# Side-chain swaps in a minibinder against Wallemia mellicola thioredoxin

A methionine sits just beyond the active-site cysteines of thioredoxin from *Wallemia mellicola*, on a patch of prolines and isoleucines edged with lysines. This patch is the site for a helical minibinder of 77 residues. Nobody has measured binding here: the structures and outcomes are all computed predictions.

Target sequence: MTEIVHVKDLEQFKTLVGSSKPTIVKAEAEWCGPCKMIAPIVKKLADATPQVQFISFDVDEASDIAEALSIRSMPTFFLYKSGEKIDQFSGATPPQVQAFVKKAAELVQ

Starting binder: RSKLSERLKRMFRRFRKEVEELRRRFKDPDMEENMDAFYYIMDYFEENDEDDEEFVDELEEAVEENMTEFLRRLRAR

Predicted structure:
């Protein structure tokens, strides 16, 4: 079972980030080398952190989501809970991803 | 097991030589983002031993594919 849900439409995105479960969102693209290089690290963190929901979307495939989130660089990670954006950062930086996952896990009751 | 970590380190050393040569010659925002991502990932694993073969396989594949394509595009310019 995949730990990272790939989202293609804005309504599905809104439903998923509306969850009370903290959600990490990764914006990516097929042409983004940094997105691809960080992906195994994100997968390992997702496998280790089942209390946090992980979703991703491709900015070319889901341009409505990309426009709604004003994506300017990739990868960009967002942290959501109950429909509210709590934080975001951009860049393929393993320590920052680890810190983001820790922050998300701390939001779990 | 240090063998998996040595595989990763050999891959990083190989790409590092090529990246550093090109970085001295070119300053390009797109190049910098790819190189920064490579350096961040390399630095992380210089300090951390890995013994999860599946993870190492996946990481090697991701880095090999993307850095090879990145360098190919730069050299064609």
């Amino acid at each position: 079972m995949t730990e990272i849900v790939h989202v293609k439409d804005l309504e599905q995105f809104k439903t998923l980030v509306g969850s009370s479960k903290p959600t990490i969102v990764k914006a990516e693209a097929e042409w983004c080398g940094p997105c691809k290089m960080i992906a195994p690290i994100v997968k390992k963190l997702a496998d280790a952190t089942p209390q946090v929901q992980f979703i991703s979307f491709d900015v070319d495939e889901a341009s409505d989501i990309a426009e709604a989130l004003s994506i300017r660089s990739m990868p960009t990670f967002f942290l959501y809970k109950s429909g509210e954006k709590i934080d975001q950062f951009s860049g393929a930086t393993p320590p920052q991803v680890q810190a983001f996952v820790k922050k998300a896990a701390e939001l779990v009751q | 097991r240090s063998k998996l970590s040595e595989r990763l380190k050999r891959m990083f050393r190989r790409f590092r030589k090529e990246v550093e040569e090109l970085r001295r010659r070119f300053k390009d925002p797109d190049m910098e983002e790819n190189m920064d991502a490579f350096y961040y990932i390399m630095d992380y694993f210089e300090e951390n031993d890995e013994d999860d073969e599946e993870f190492v396989d996946e990481l090697e594949e991701a880095v090999e594919e993307n850095m090879t394509e990145f360098l190919r595009r730069l050299r064609a310019r």

That methionine, target M37, meets binder I41 from helix 2 and binder V63, N66 and M67 from helix 3. Helix 3 also covers target P40, while helix 2 reaches from target P34 across to P94 and Q98. Every swap is in the binder, and each mutant is built on and compared with the working design, the best one so far.

## I41E and F55Q

Judged against the starting design, I41E with F55Q confers greatly diminished predicted binding. Binder I41 lies among target M37, I38, I41 and P94, and binder F55 covers target P40, I41 and K44. The mutant cannot be placed reliably on the target. Burying polar groups against so much hydrocarbon is probably costly, though the two swaps cannot be separated.

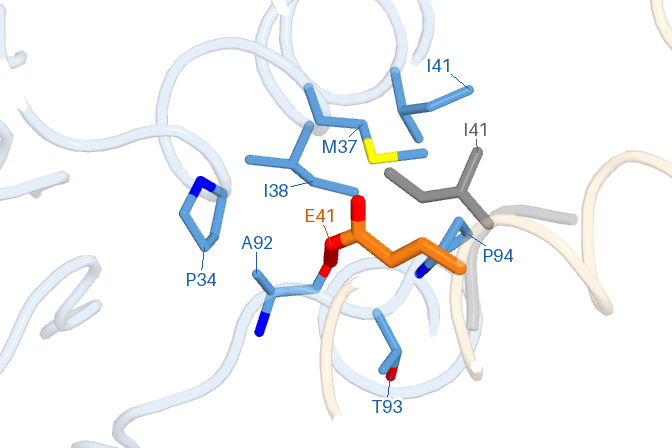
I41E near target M37, I38, I41 and P94, with the old side chain gray, the new one orange and target residues blue. Dashes in these pictures mark polar contacts in a single prediction; the discussion ignores those that don't recur across predictions.

## Y44M and E58R

Predicted engagement of the target wanes in the Y44M, E58R mutant. Binder M44 keeps the contact with target P94 and adds target I41, but loses the tyrosine's hydrogen bond to target Q98. Binder R58 still rests on target P40, without the glutamate's salt bridge to target K43. Nearby, binder Y40 picks up target P94 and binder F45 leaves target I41. Either lost polar interaction could contribute.

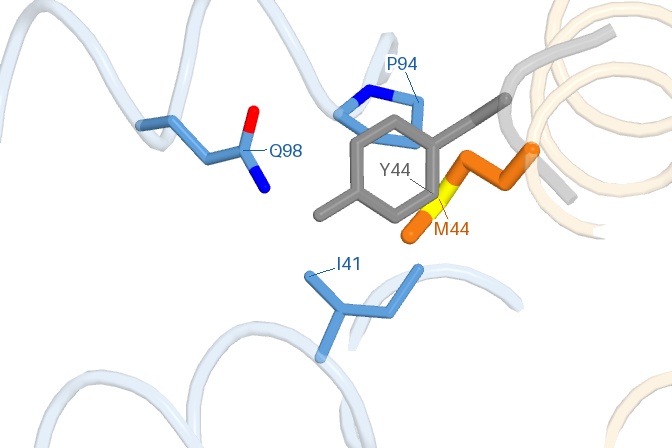
Y44M beside target I41, P94 and Q98.

## N34D and E69L

As a result of N34D and E69L, modelled affinity decreases sharply. Binder N34, in helix 2, only grazes target G33, P34 and M37, and binder E69, in helix 3, has no lasting contact. The mutant has no convincing bound arrangement. A charge beside that nonpolar corner may be unwelcome, but such light contacts explain little.

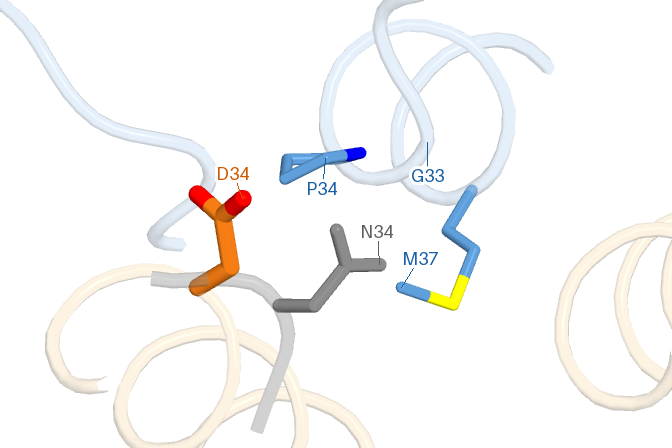
N34D, overlaid on the earlier design's pose, near target G33, P34 and M37.

## N66Q

With N66Q introduced, the binder's predicted affinity rises. The asparagine on helix 3 lies against target K36 and M37; glutamine keeps both and also reaches target G33. One more methylene apparently carries the same amide to the backbone that glycine leaves exposed. This mutant becomes the working design.

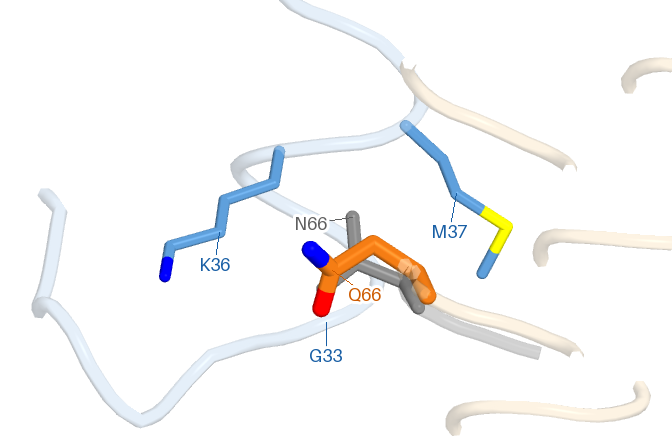
N66Q with target G33, K36 and M37.

## E58D

In silico, the E58D mutant's affinity is about on par with the working design. Binder E58 touches target P40 and K43 and forms a salt bridge with the lysine, whereas the shorter aspartate keeps only the proline. The direct bridge therefore seems dispensable, at least while a negative charge remains nearby. The working design keeps E58.

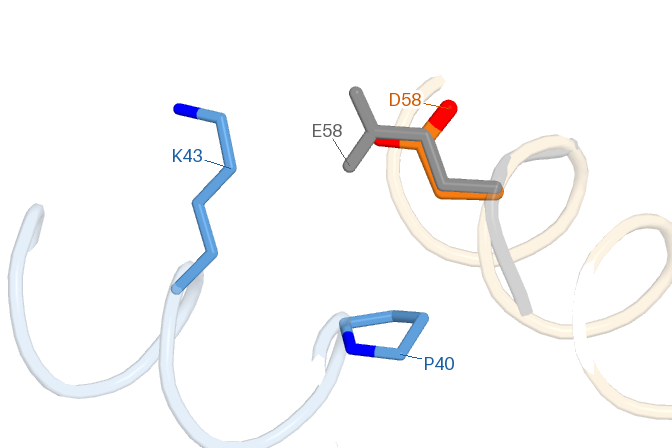
E58D next to target P40 and K43.

## L59R

The computed affinity conferred by L59R trails far behind that of the working design. Binder L59 sits in helix 3 against target P40 and I41, and with arginine there no dependable complex emerges. A long, charged side chain probably finds neither room nor a polar partner on those two residues.

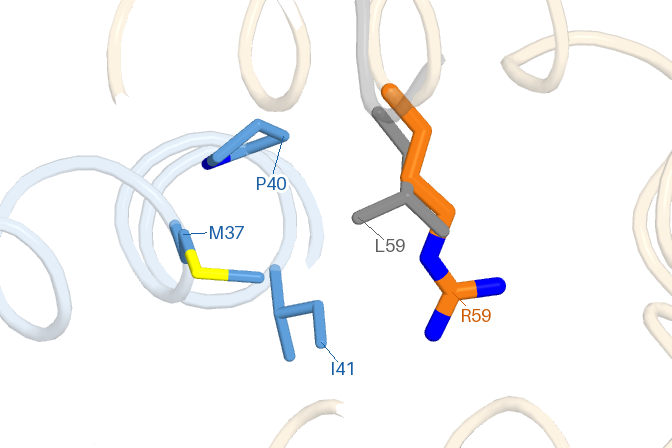
L59R facing target M37, P40 and I41.

## E54Y

Judged against the working design, E54Y confers diminished predicted binding. Neither side chain makes a consistent target contact from this helix 3 position, so the contacts offer no explanation. Losing a negative charge in the neighbourhood of target K43 is one possibility.

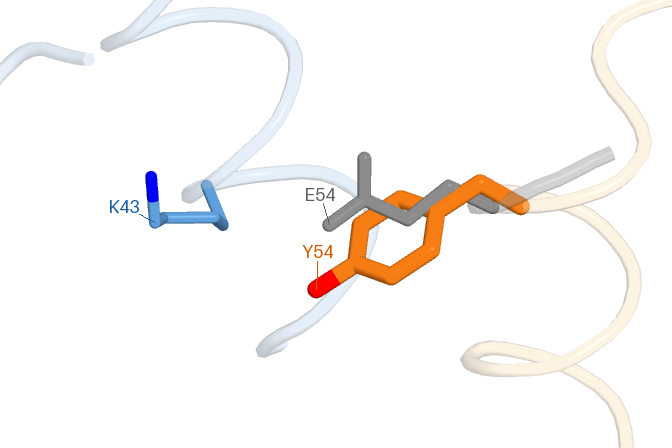
E54Y and target K43.

## E33F

Modelled engagement of the target wanes markedly with E33F. Binder E33, in helix 2, just brushes target P34, while phenylalanine settles against both P34 and M74 of the target. The added contact does not account for the loss. Perhaps the glutamate's charge or hydration is worth more than the ring's packing.

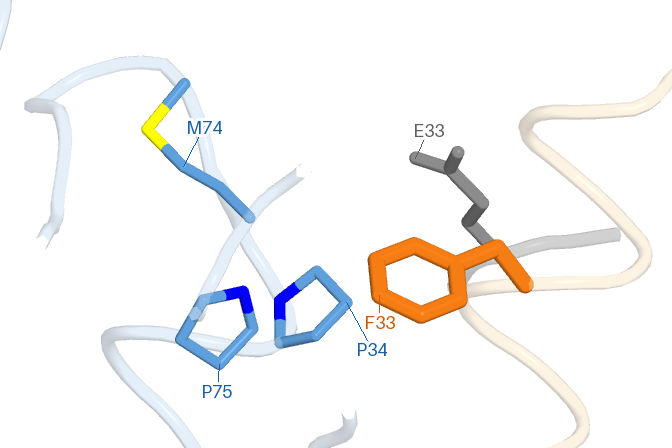
E33F near target P34, M74 and P75.

## F12L and E61R

As a result of F12L and E61R, expected affinity decreases steeply. Neither position holds a target contact before or after, although binder N34 loses its contact with target P34. The effect is presumably indirect: binder F12 in helix 1 may support the fold, and E61R makes helix 3 more positive near a lysine-rich site.

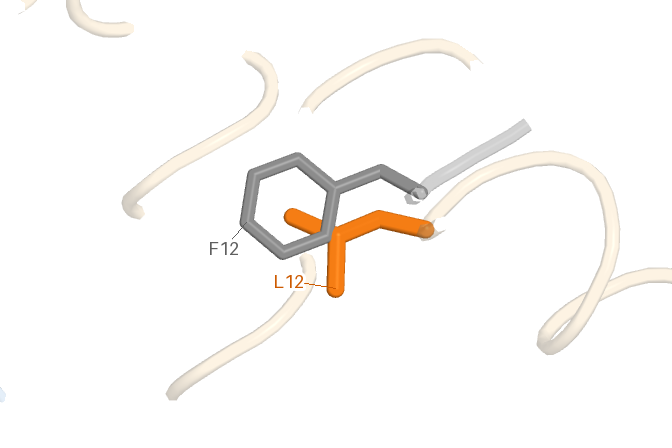
F12L, with no target residue close enough to draw.

## F55W

With F55W introduced, predicted affinity falls a long way. Binder F55 fits against target P40, I41 and K44, but the tryptophan mutant finds no well-defined position on the target. Both residues are aromatic, so the likely difficulty is the size or shape of the indole.

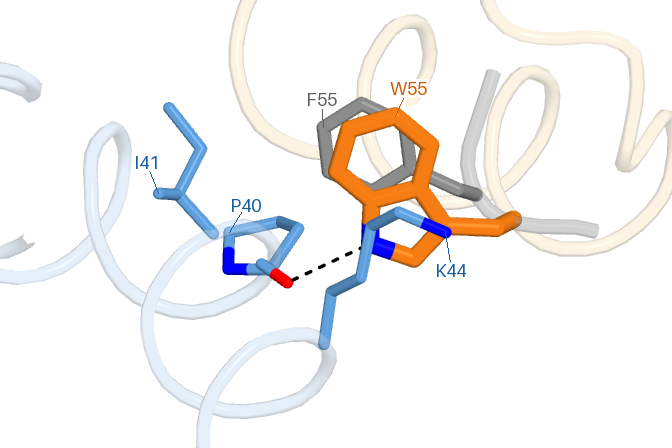
F55W with target P40, I41 and K44.

## A37M and A62Y

In silico, the affinity of the A37M, A62Y mutant declines greatly relative to the working design. Binder A37 in helix 2 touches target P34, and binder A62 in helix 3 touches target P40. How the mutant would dock is uncertain. Alanine lets a helix come very close to a proline ring, and either larger side chain could prop the surfaces apart.

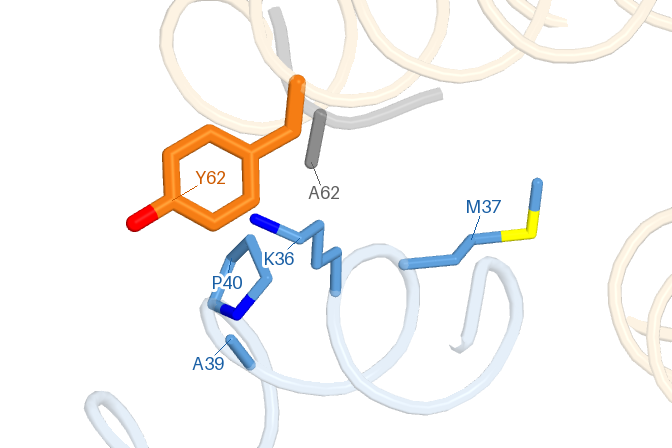
A62Y near target K36, M37, A39 and P40.

## E58L

The predicted affinity conferred by E58L trails that of the working design. Leucine stays on target P40 but gives up both the packing and the salt bridge with target K43. Aspartate loses the same contacts at no evident cost, which suggests that negative charge is what helps here.

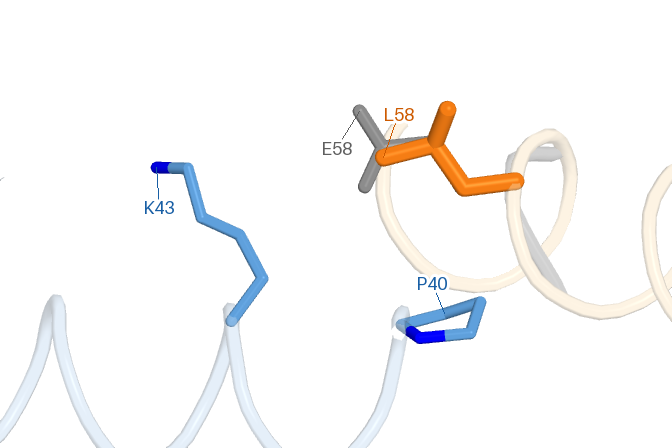
E58L beside target P40 and K43.

## E58Q and Q66F

Judged against the working design, E58Q with Q66F confers much weaker modelled binding. The first swap removes the charge paired with target K43, and the second puts a rigid ring where a flexible amide meets target G33, K36 and M37. The resulting complex is too uncertain to read new contacts from, and this pair alone cannot apportion the loss.

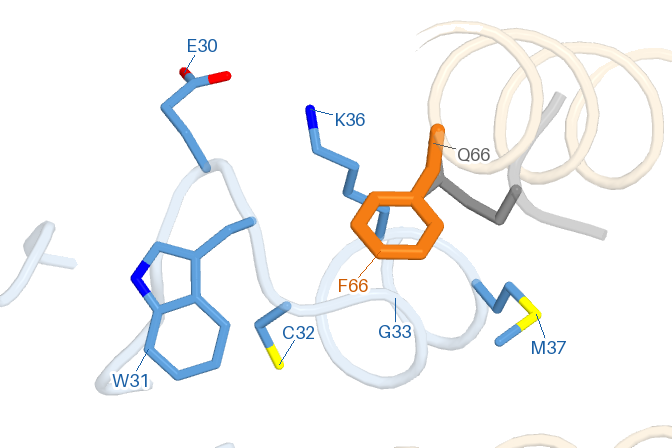
Q66F near target W31, C32, G33, K36 and M37.

## Y40L and D52W

Computed engagement of the target wanes severely in the Y40L, D52W mutant. In the working design, binder Y40 leans on target T93, and binder D52, in a loop, forms a salt bridge with target K44. No trustworthy placement is found for the mutant. Tryptophan cannot make that ion pair and leucine has less reach than tyrosine, so either may be responsible.

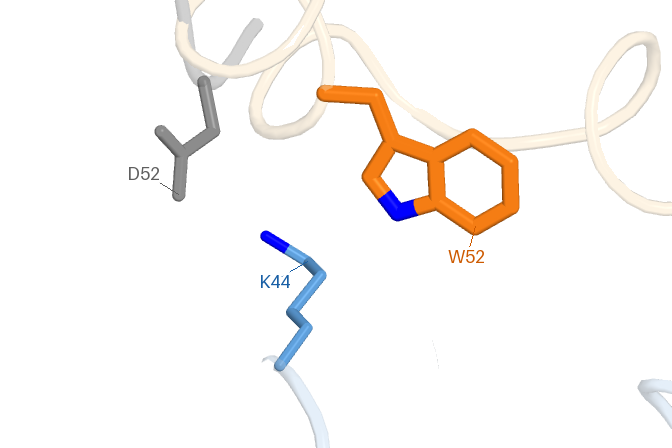
D52W, overlaid on the earlier design's pose, with target K44.

## F55M and M67L

As a result of F55M and M67L, predicted affinity decreases greatly. Binder F55 offers a flat ring to target P40, I41 and K44, and binder M67 lays an unbranched chain against target M37. Both replacements are hydrophobic, yet the mutant's binding mode is unresolved. Shape probably matters at one or both positions.

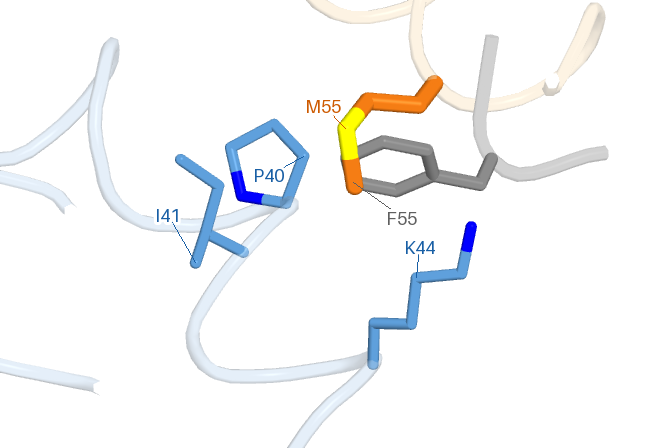
F55M alongside target P40, I41 and K44.

## M31V and D49E

With M31V and D49E introduced, the binder's modelled affinity rises. Position 31 is in helix 2 and position 49 in the loop after it, and neither touches the target consistently before or after. The contacts leave the gain unexplained, though a subtle adjustment of the binder's own structure is possible. Both swaps pass into the working design.

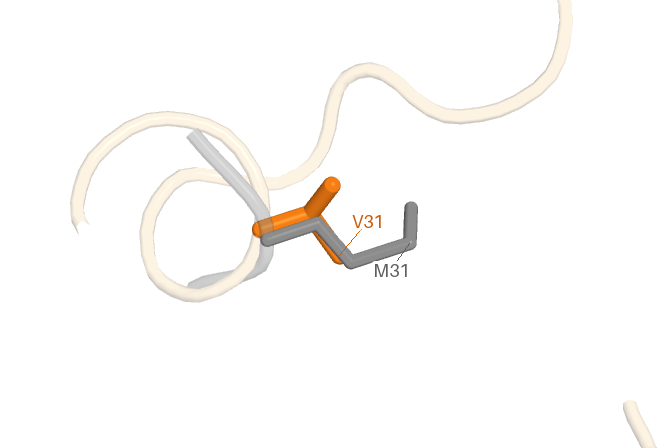
M31V, with no target residue near enough to show.

## Y44W and F45A

In silico, the affinity of the Y44W, F45A mutant improves over the working design. Binder Y44 lies on target P94, P95 and Q98. Tryptophan gives up target P95, keeps P94 and the hydrogen bond to Q98, and extends to target I41 and K44. Binder A45 loses the phenylalanine's contact with target I41, while binder I41 gains one with target I38.

The indole may take over its neighbour's packing role, with alanine making room, but neither swap is tested alone. Both are carried forward.

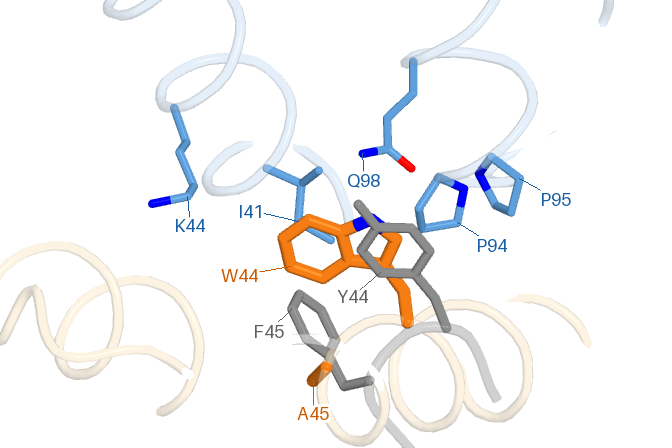
Y44W and F45A with target I41, K44, P94, P95 and Q98.

## E6R and E58D

The expected affinity conferred by E6R with E58D roughly equals that of the working design. Binder position 6, in helix 1, has no stable target contact with either residue. Aspartate again keeps target P40 and lets go of target K43, consistent with either acid serving at binder position 58. Neither swap is retained.

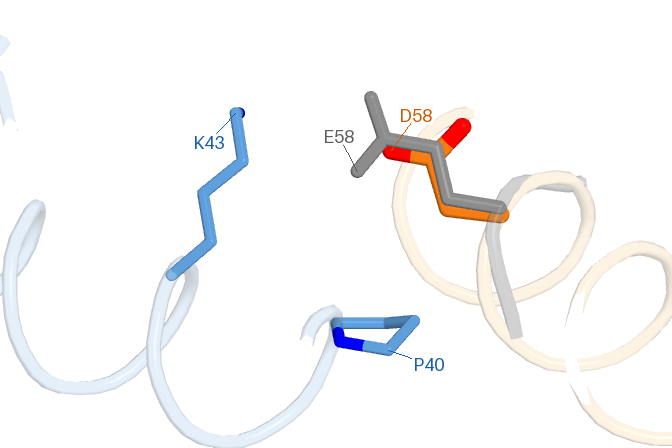
E58D near target P40 and K43.

## Q66F

Judged against the working design, Q66F alone confers greatly diminished predicted binding. The ring keeps target G33 and M37 but loses target K36. Binder M67 also comes away from target M37, while binder F38 gains contact with that methionine and binder D52 forms a salt bridge with target K44. The ring seems to disturb the packing around target M37, and it may well have contributed to the earlier loss alongside E58Q.

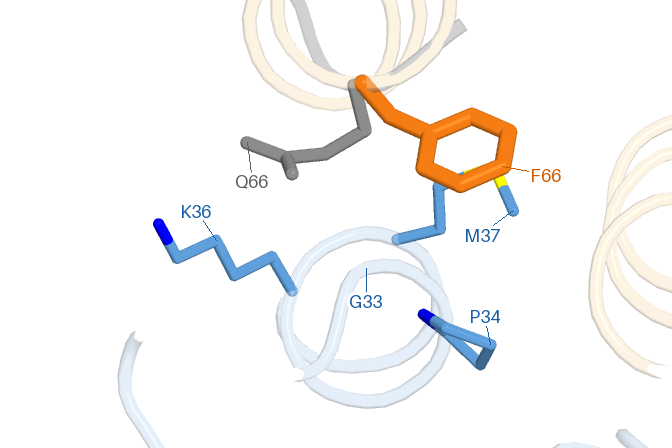
Q66F beside target G33, P34, K36 and M37.

## The final design: M31V, Y44W, F45A, D49E and N66Q

The best design overall carries these five swaps. It is predicted to bind far better than the starting binder, and its interface is modelled with confidence.

Final binder: RSKLSERLKRMFRRFRKEVEELRRRFKDPDVEENMDAFYYIMDWAEENEEDDEEFVDELEEAVEEQMTEFLRRLRAR

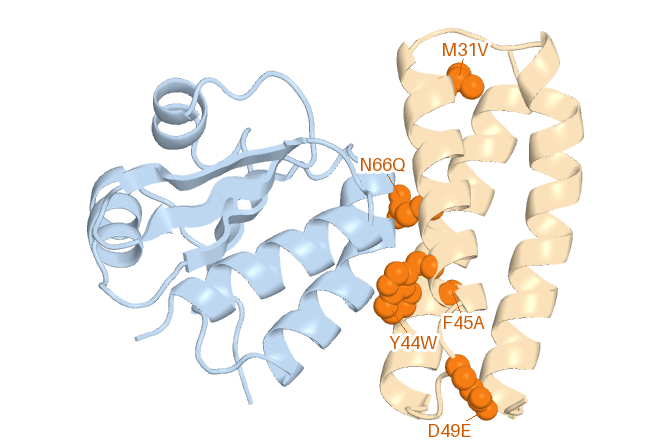
The final complex, with the target pale blue, the binder pale orange and side chains that differ from the start as orange spheres.

## What this thioredoxin wants from a binder

The predictions favor a closely fitted hydrophobic centre. Binder I41, V63 and M67 gather around target M37, while binder F55 and L59 cover target P40, with phenylalanine preferred to tryptophan at 55. Alanines at binder positions 37 and 62 sit against target P34 and P40, and enlarging both together is strongly disfavored.

At the ends of the patch, the models favor side chains that combine reach with a polar group. Binder Q66 spans target G33, K36 and M37. Binder W44, paired with A45, links target I41 to P94 and hydrogen-bonds to target Q98.

Around the rim, the predictions lean toward acids facing the lysines: in the final design, binder E50 pairs with target K44, and binder E54 and E58 with target K43. Aspartate does about as well at 58.

The changes to avoid, on these predictions, are charge in the hydrophobic centre, removal of the rim acids, and phenylalanine at binder position 33 or 66, even where it brings new contacts.